# Side-chain swaps in a minibinder for a putative nickel-responsive regulator

The target was a putative nickel-responsive regulator from Euryarchaeota: MTSVLRFGVSIPPDLLDKFDKIIESEGYESRSEAIRDMVRGYIVKRQWISGEEDAVCTISLVYDHTKRGIAEKITDVEHHHIKEIVTTSHVHLDEENCLEVIIIKGNSEKIRDFARYLLSIKGIKHGDFIIVSTGKGIQ

The starting design was a 71-residue minibinder: GYHIEQHIRSKENVPAHRRAFRVFQAAVRRKDPRPLRRLLRREENLEVAVFILGLLQGLRLIDEIEREKRQ

Here is the predicted structure of the unmutated complex.
Amino acid sequence: MTSVLRFGVSIPPDLLDKFDKIIESEGYESRSEAIRDMVRGYIVKRQWISGEEDAVCTISLVYDHTKRGIAEKITDVEHHHIKEIVTTSHVHLDEENCLEVIIIKGNSEKIRDFARYLLSIKGIKHGDFIIVSTGKGIQ
Amino acid sequence: GYHIEQHIRSKENVPAHRRAFRVFQAAVRRKDPRPLRRLLRREENLEVAVFILGLLQGLRLIDEIEREKRQ
């Protein structure tokens, strides 16, 4: 981290006093820290509202990585959703078991279909997913 | 021992994802989900919170596999 930009704002004193009290109660050490979190939160919220992203889903699955074809099938399915995938985490548990944890976000119907399809692949030993709607349906 | 790899595609939450993954690695080694649960309770970012839920789900699956091996 080598640079930041600075900018100034004019805020009524009573509004700023209320802001300072709130961020202190929330554990922030500075206005800059709080404002950066607020800006980040606003950008993330706009992505959830304006893009087709109305859900976040995590998928956990276990498969035998020594069986030919299953890892390639999983990877292929993931590649069809590369824009939606946030994180993949792989754990080689032993010679016959690999755990994969996937985070994906986007349209809830598409994400649910992806999760169900992925877990339906022959060779998946265990699996589950958790899907959380973000707010598109809460307006 | 387990061999663990992570690929993070999102640029905005990299530190939070890495922190959660480090806690998960320790949880796998110690067979203790409590630090992950504590991290989840403090997490305000939805994306990262869902990731932690997935890690907790993964710990449960690991426990199931290990129980199967004992039989």
């Amino acid at each position: 981290m080598t640079s930041v930009l600075r900018f100034g704002v004019s805020i009524p004193p009573d509004l700023l006093d209320k802001f300072d009290k709130i961020i202190e109660s929330e554990g922030y050490e500075s206005r800059s820290e709080a404002i950066r979190d607020m800006v980040r939160g606003y950008i993330v919220k706009r992505q959830w509202i304006s893009g087709e992203e109305d859900a976040v889903c995590t998928i956990s699955l276990v498969y035998d990585h020594t069986k030919r074809g299953i890892a390639e099938k999983i990877t292929d399915v993931e590649h069809h959703h590369i824009k939606e995938i946030v994180t993949t985490s792989h754990v080689h548990l032993d010679e016959e078991n690999c755990l994969e944890v996937i985070i994906i976000k986007g349209n809830s119907e598409k994400i649910r279909d992806f999760a169900r399809y992925l877990l339906s692949i022959k060779g998946i030993k265990h699996g589950d997913f958790i899907i959380v709607s973000t707010g598109k349906g809460i307006q | 021992g387990y061999h663990i790899e992570q690929h993070i595609r999102s640029k905005e939450n990299v530190p939070a994802h890495r922190r959660a993954f480090r806690v998960f690695q320790a949880a796998v080694r110690r067979k203790d989900p409590r630090p992950l649960r504590r991290l989840l309770r403090r997490e305000e970012n939805l994306e990262v919170a869902v990731f932690i839920l997935g890690l907790l789900q993964g710990l449960r699956l690991i426990d199931e596999i290990e129980r199967e091996k004992r039989q």

The site lay mostly on the target's beta sheet. The binder's N-terminal strand and the loop after it ran along the sheet's edge, making backbone hydrogen bonds with target Val86, Thr88, His90 and His92. The binder's third helix crossed the face of the sheet, over target Val56, Thr58, Ser60 and Val62, with the target's charged Asp94, Lys105 and Asp128 nearby.

All structures and outcomes here were computed rather than measured, with changes in binding reflecting how a model judged each predicted interface. Each variant was made from the best design so far.

1. V50L lengthened a side chain in the binder's third helix, where Val50 rested against target Val56, Cys57, Thr58 and Val132. The swap was predicted to leave the stability of the complex about the same, and the starting design stayed. Leucine lost Cys57, kept the other neighbors and made a backbone hydrogen bond to Thr58, suggesting that either aliphatic side chain suited this patch.

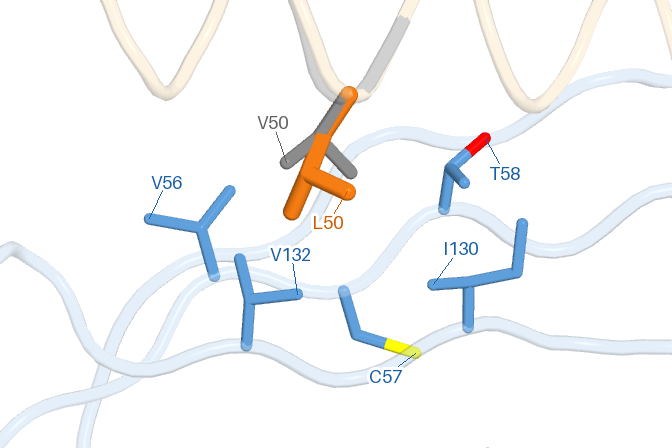
V50L, with the old side chain in gray, the new one in orange, and target Val56, Cys57, Thr58 and Val132 in blue. Only one of the repeated predictions is pictured each time, with dashes for its possible hydrogen bonds; some don't hold up in repeat predictions, and the text doesn't count them.

2. R9Y changed the loop after the binder's strand, where Arg9 lay against target Ile82 and Ile85 and shared a backbone hydrogen bond with Val86. It was predicted to stabilize the complex and was carried forward. Tyrosine kept those contacts and also packed against Val86, while binder Arg37 gained a salt bridge to target Asp37. An aromatic ring probably matched the hydrophobic patch better than a flexible, charged chain.

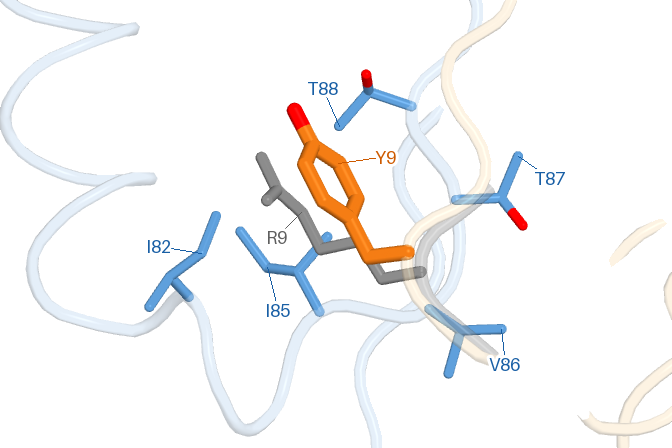
R9Y beside target Ile82, Ile85 and Val86.

3. E47I replaced a third-helix glutamate that touched target Val86 and formed a salt bridge with target Lys105. The variant was predicted to destabilize the complex and was set aside. It could not be placed reliably on the target, so its contacts were unknown, though losing the charge pair was a plausible cause.

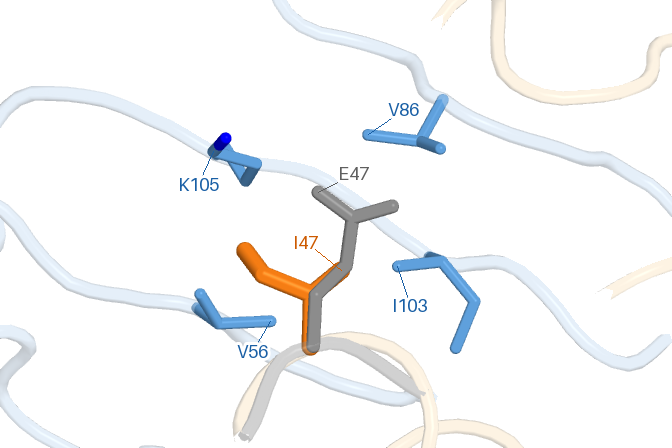
E47I with target Val56, Val86, Ile103 and Lys105.

4. R41H+L61F altered two binder helices. Arg41, in the second, formed salt bridges with target Glu33 and Asp37, while Leu61, in the third, sat on target Ser60, Val62 and His126. The pair was predicted to stabilize the complex greatly, and both swaps were kept. Histidine made no lasting contact, whereas phenylalanine retained leucine's neighbors and reached target Gly127. Broader coverage of the sheet by the flat ring seemed the likelier explanation, though this variant alone could not separate the swaps.

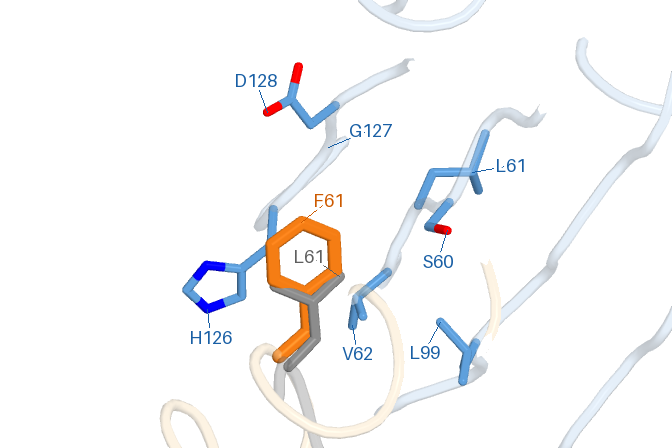
L61F among target Ser60, Val62, His126 and Gly127.

5. E47A+K69A trimmed two charged residues of the third helix: Glu47, which paired with target Lys105, and Lys69, which paired with target Asp94. Together they were predicted to destabilize the complex severely, and neither was kept. Binder Ala47 only grazed target Val56 and Ile103, and Ala69 found no steady partner. The lost salt bridges probably explained the result, although they need not have mattered equally.

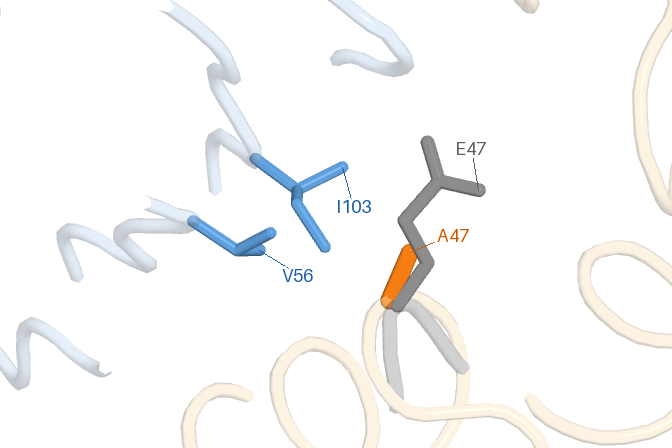
E47A near target Val56 and Ile103.

6. H41R restored the original arginine in the second helix, where His41 had no consistent contact with the target. Predicted stability was essentially unchanged, so histidine stayed. This time the arginine sat near the like-charged target Arg36, without its earlier salt bridges. Because the design did about as well with either residue here, the gain in variant 4 could be traced to L61F.

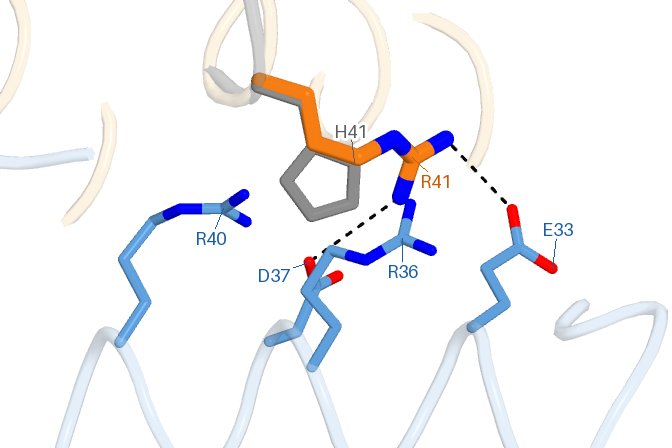
H41R with target Glu33, Arg36, Asp37 and Arg40.

7. Q6L put leucine in the binder's strand, where Gln6 touched target Thr87 and hydrogen-bonded to target Ser89. This swap was predicted to destabilize the complex and was dropped. Leucine still leaned on Ser89 but could not hydrogen-bond to it, and binder Leu55 lost contact with target Val101. An amide may have been the better partner for this hydroxyl-bearing stretch of the sheet.

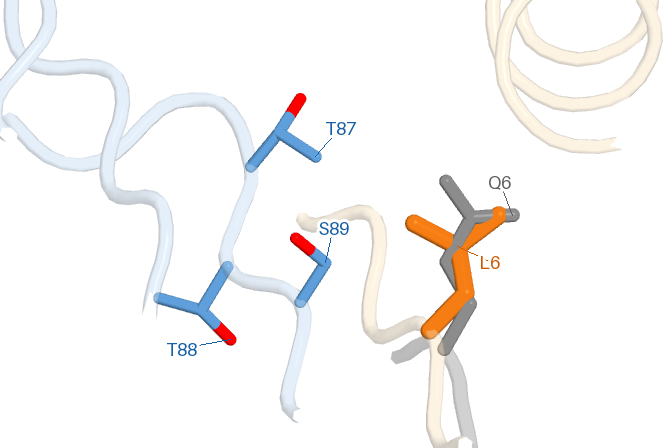
Q6L alongside target Thr87, Thr88 and Ser89.

8. Y9F+F61I removed the hydroxyl from binder Tyr9, which lay on target Ile82, Ile85 and Val86, and the ring from binder Phe61, which covered target Ser60, Val62, His126 and Gly127. The combination was predicted to destabilize the complex sharply and was discarded. Phe9 kept all of tyrosine's contacts and added target Thr87, but Ile61 fell short of Gly127, and binder Glu64 lost its hold on His126. That pointed toward position 61, without ruling out a role for the hydroxyl.

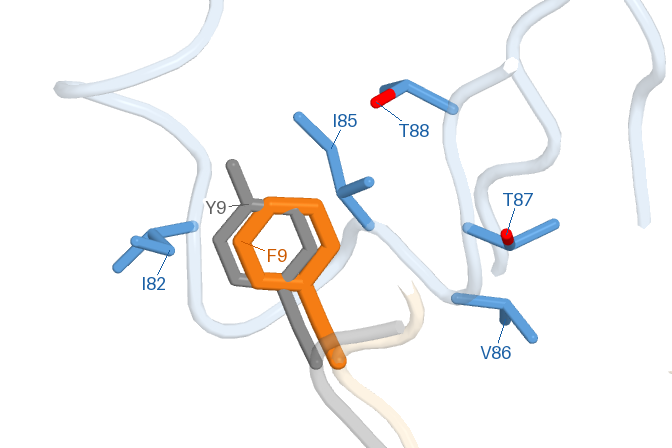
Y9F beside target Ile82, Ile85, Val86 and Thr87.

9. E64R reversed the charge of a third-helix residue that packed against target His126 and hydrogen-bonded to it. The complex was predicted to be about as stable as before, and glutamate remained. Arginine made the same kinds of contact with His126, although binder Gln57 lost its hydrogen bond to target Ser60. Histidine can both donate and accept hydrogen bonds, which may explain its tolerance of either partner.

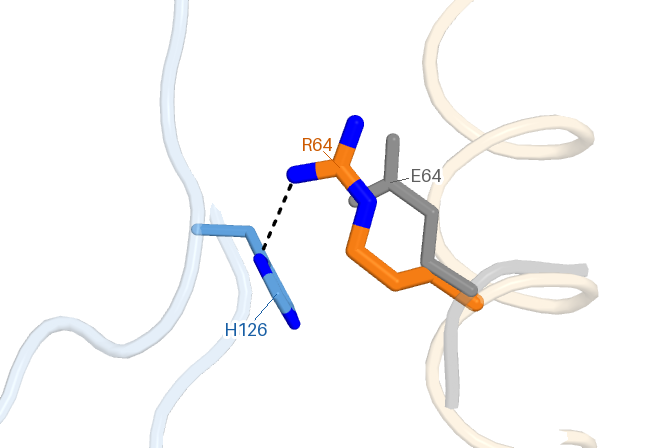
E64R next to target His126.

10. S10D+H17Y changed the binder's loop residue Ser10, whose backbone bonded to target Val86, and its first-helix His17, which hydrogen-bonded to target Thr87. The swaps were predicted to destabilize the complex and were not adopted. Aspartate preserved serine's contacts, while tyrosine lay against Val86 and Thr87 without histidine's hydrogen bond. Either that missing bond or a new charge beside a hydrophobic valine could have been responsible.

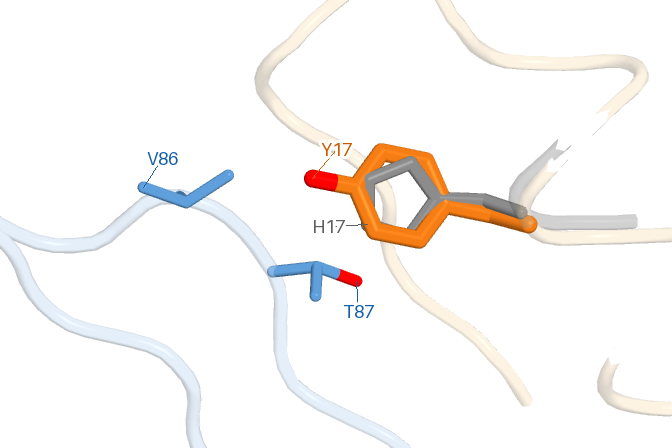
H17Y with target Val86 and Thr87.

11. E5Q+Y9M neutralized binder Glu5, a strand residue paired through its backbone with target His90, and replaced the Tyr9 ring on target Ile82, Ile85 and Val86. This variant was predicted to destabilize the complex, so the best design so far stood. The backbone bonds survived at both positions, but methionine no longer touched Ile82. Poorer coverage of that patch was a likely reason, though the charge removed at position 5 might also have counted.

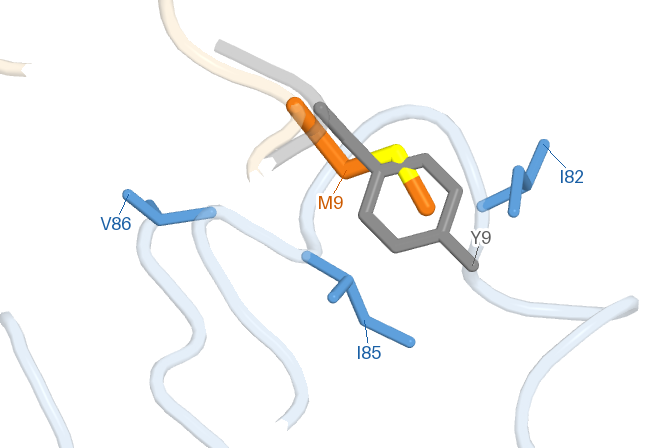
Y9M with target Ile82, Ile85 and Val86.

12. F21M+Q57M introduced two methionines. Phe21, in the binder's first helix, touched target Ser89, and Gln57, in the third, hydrogen-bonded to target Ser60 while contacting Asp128 and Ile130. Little change in stability was predicted, and neither swap was retained. Met21 shifted to target Val91, and Met57 gave up the hydrogen bond but added target Thr58 and Phe129. The wider packing, with a salt bridge from binder Arg60 to target Asp128, may have offset the losses.

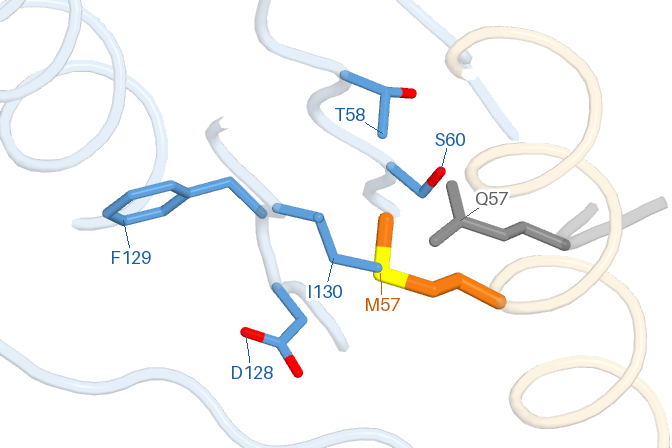
Q57M among target Thr58, Ser60, Asp128, Phe129 and Ile130.

13. Y9H+F51M exchanged two binder aromatics: Tyr9, on the patch around target Ile82, and the third helix's Phe51, on target Val101 and Ile103. The pair was predicted to neither stabilize nor destabilize the complex appreciably and was left behind. Histidine held tyrosine's contacts and added target Thr87, while methionine kept only Ile103. This fitted a preference for a ring at position 9 and suggested that position 51 could do without one.

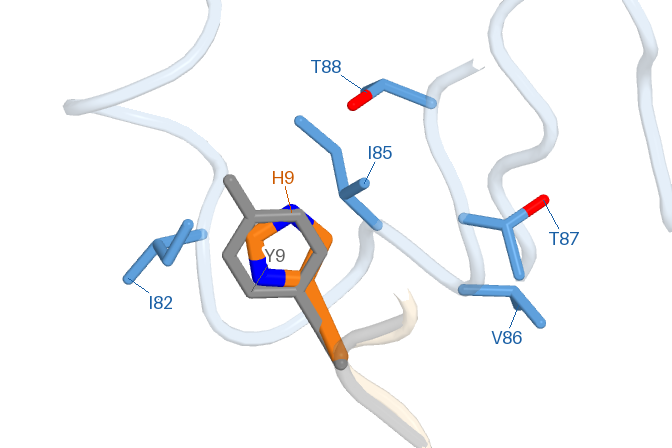
Y9H beside target Ile82, Ile85, Val86 and Thr87.

14. Q6N+E68L shortened binder Gln6, which contacted target Thr87 and Ser89, and replaced the third helix's Glu68, which hydrogen-bonded to target His126. These swaps were predicted to destabilize the complex and were dropped. Asparagine still hydrogen-bonded to Ser89 and also bonded to the backbone of target Thr88. Leucine made no persistent contact, and binder Glu64 let go of His126 too. Depriving that histidine of polar partners was a plausible cause, though neither swap was tested alone.

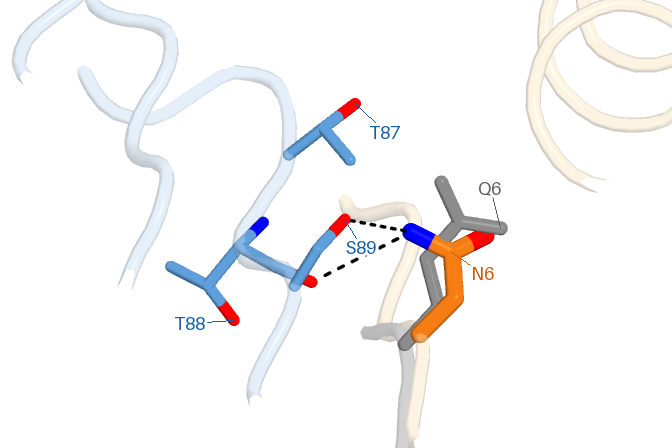
Q6N alongside target Thr87, Thr88 and Ser89.

15. F51G+I65V made two third-helix residues smaller. Phe51 lay on target Val101 and Ile103, and Ile65 on target Val62, Asn97 and His126. The variant was predicted to stabilize the complex substantially and became the best design so far. Glycine only brushed target Thr58 and Ile103, valine traded His126 for target Leu93, and binder Ile8 and His17 gained packing against target Thr87. Less bulk may have let the binder settle more comfortably, but the contacts did not clearly explain so large a gain or show which swap supplied it.

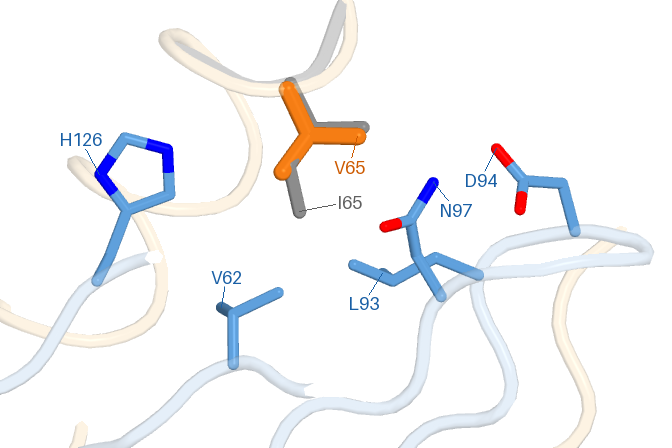
I65V among target Val62, Leu93, Asn97 and His126.

16. G54M+E68N added a side chain at binder Gly54, whose backbone hydrogen-bonded to target Ser60 from the third helix, and shortened binder Glu68, a partner of target His126. The pair was predicted to destabilize the complex heavily and was rejected. No trustworthy arrangement of the two proteins emerged. Methionine probably lacked room where the helix ran close to the sheet, although E68N could have contributed.

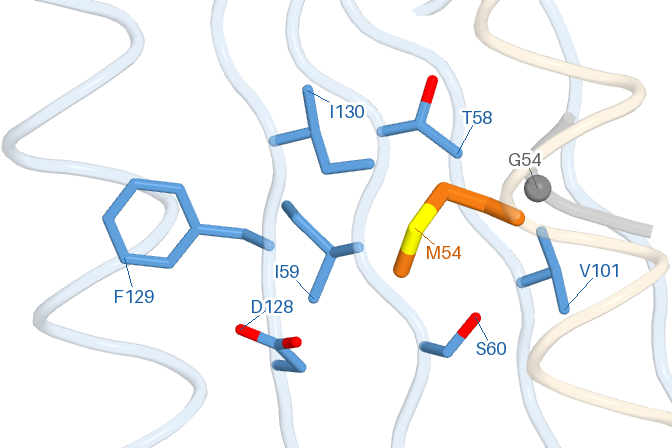
G54M with target Thr58, Ser60, Val101 and Ile130.

17. G58W placed tryptophan one helical turn further along, where binder Gly58 made only glancing contact with target Ser60 and Leu99. On its own, it was predicted to destabilize the complex drastically, and glycine stayed. The binder's modelled position was too uncertain to read contacts from. Glycine's light touch likely reflected a tight fit between helix and sheet, with no cavity for a large ring.

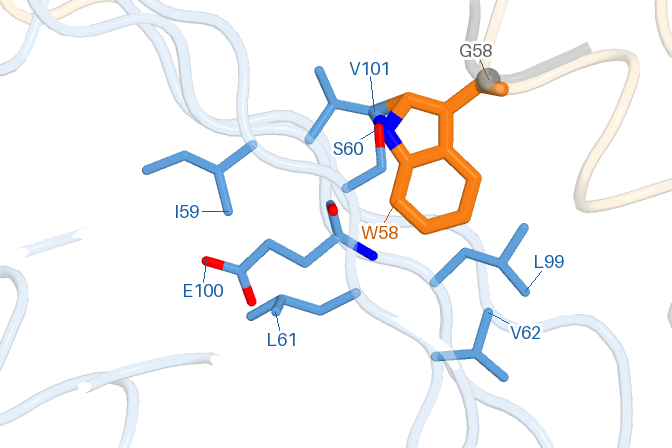
G58W with target Ser60, Val62, Leu99 and Val101.

18. L53V+K69A changed the third helix's Leu53, which skimmed target Ile130, and Lys69, which formed a salt bridge with target Asp94. Predicted stability hardly moved, and the swaps were not taken up. Valine touched Ile130 just as lightly, and alanine lost the salt bridge. That bridge therefore looked dispensable, suggesting that E47A drove the loss in variant 5, although the surrounding design had since changed.

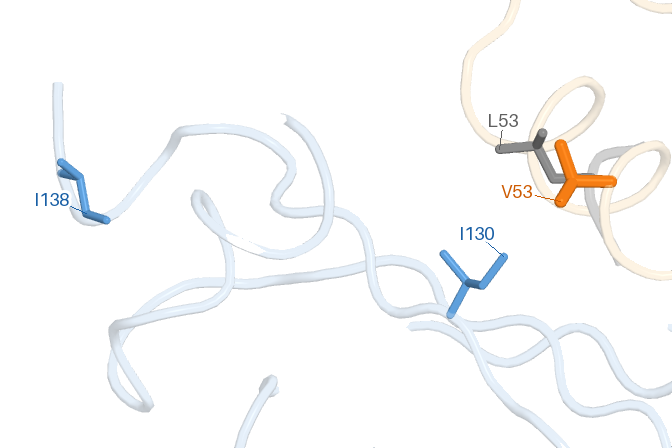
L53V near target Ile130 and Ile138.

The best design overall was variant 15, whose accumulated swaps, R9Y+R41H+F51G+L61F+I65V, were predicted to stabilize the complex greatly relative to the start. Its interface was modelled with confidence.

Its sequence was: GYHIEQHIYSKENVPAHRRAFRVFQAAVRRKDPRPLRRLLHREENLEVAVGILGLLQGLRFIDEVEREKRQ

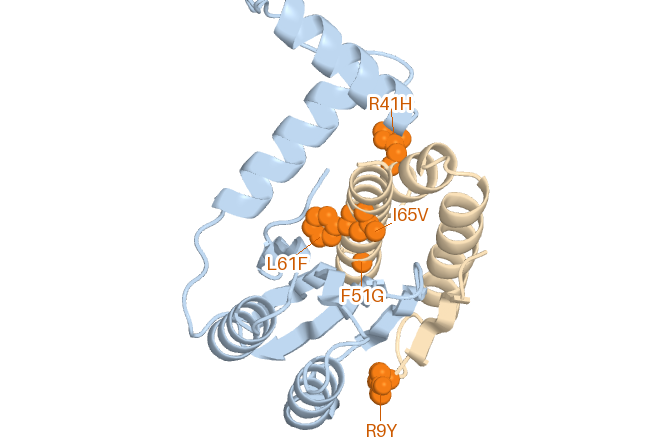
The final complex, with the target in pale blue, the binder in pale orange and the side chains that differ from the start as orange spheres.

Against this target, the predictions favored a binder that paired a strand with the sheet's edge, from target Val86 to His92, and laid a helix closely across its face. Two binder aromatics gave the clearest gains: Tyr9 on target Ile82, Ile85 and Val86, and Phe61 over target Ser60, Val62, His126 and Gly127. Elsewhere on the helix's contact face, the favored design had small residues, with glycines at 54 and 58 and the combination of Gly51 and Val65.

Among the binder's polar residues, the predictions favored Glu47 opposite target Lys105, glutamine over leucine at position 6 and, less certainly, hydrogen-bonding side chains at 64 and 68 beside target His126. Binder positions 41 and 50 tolerated the alternatives tried, as did 53 and 69 when changed together. The changes to avoid, by these predictions, were adding bulk at the helix glycines, removing the acid at 47 and trading the ring at 61, and probably the one at 9, for a non-aromatic side chain.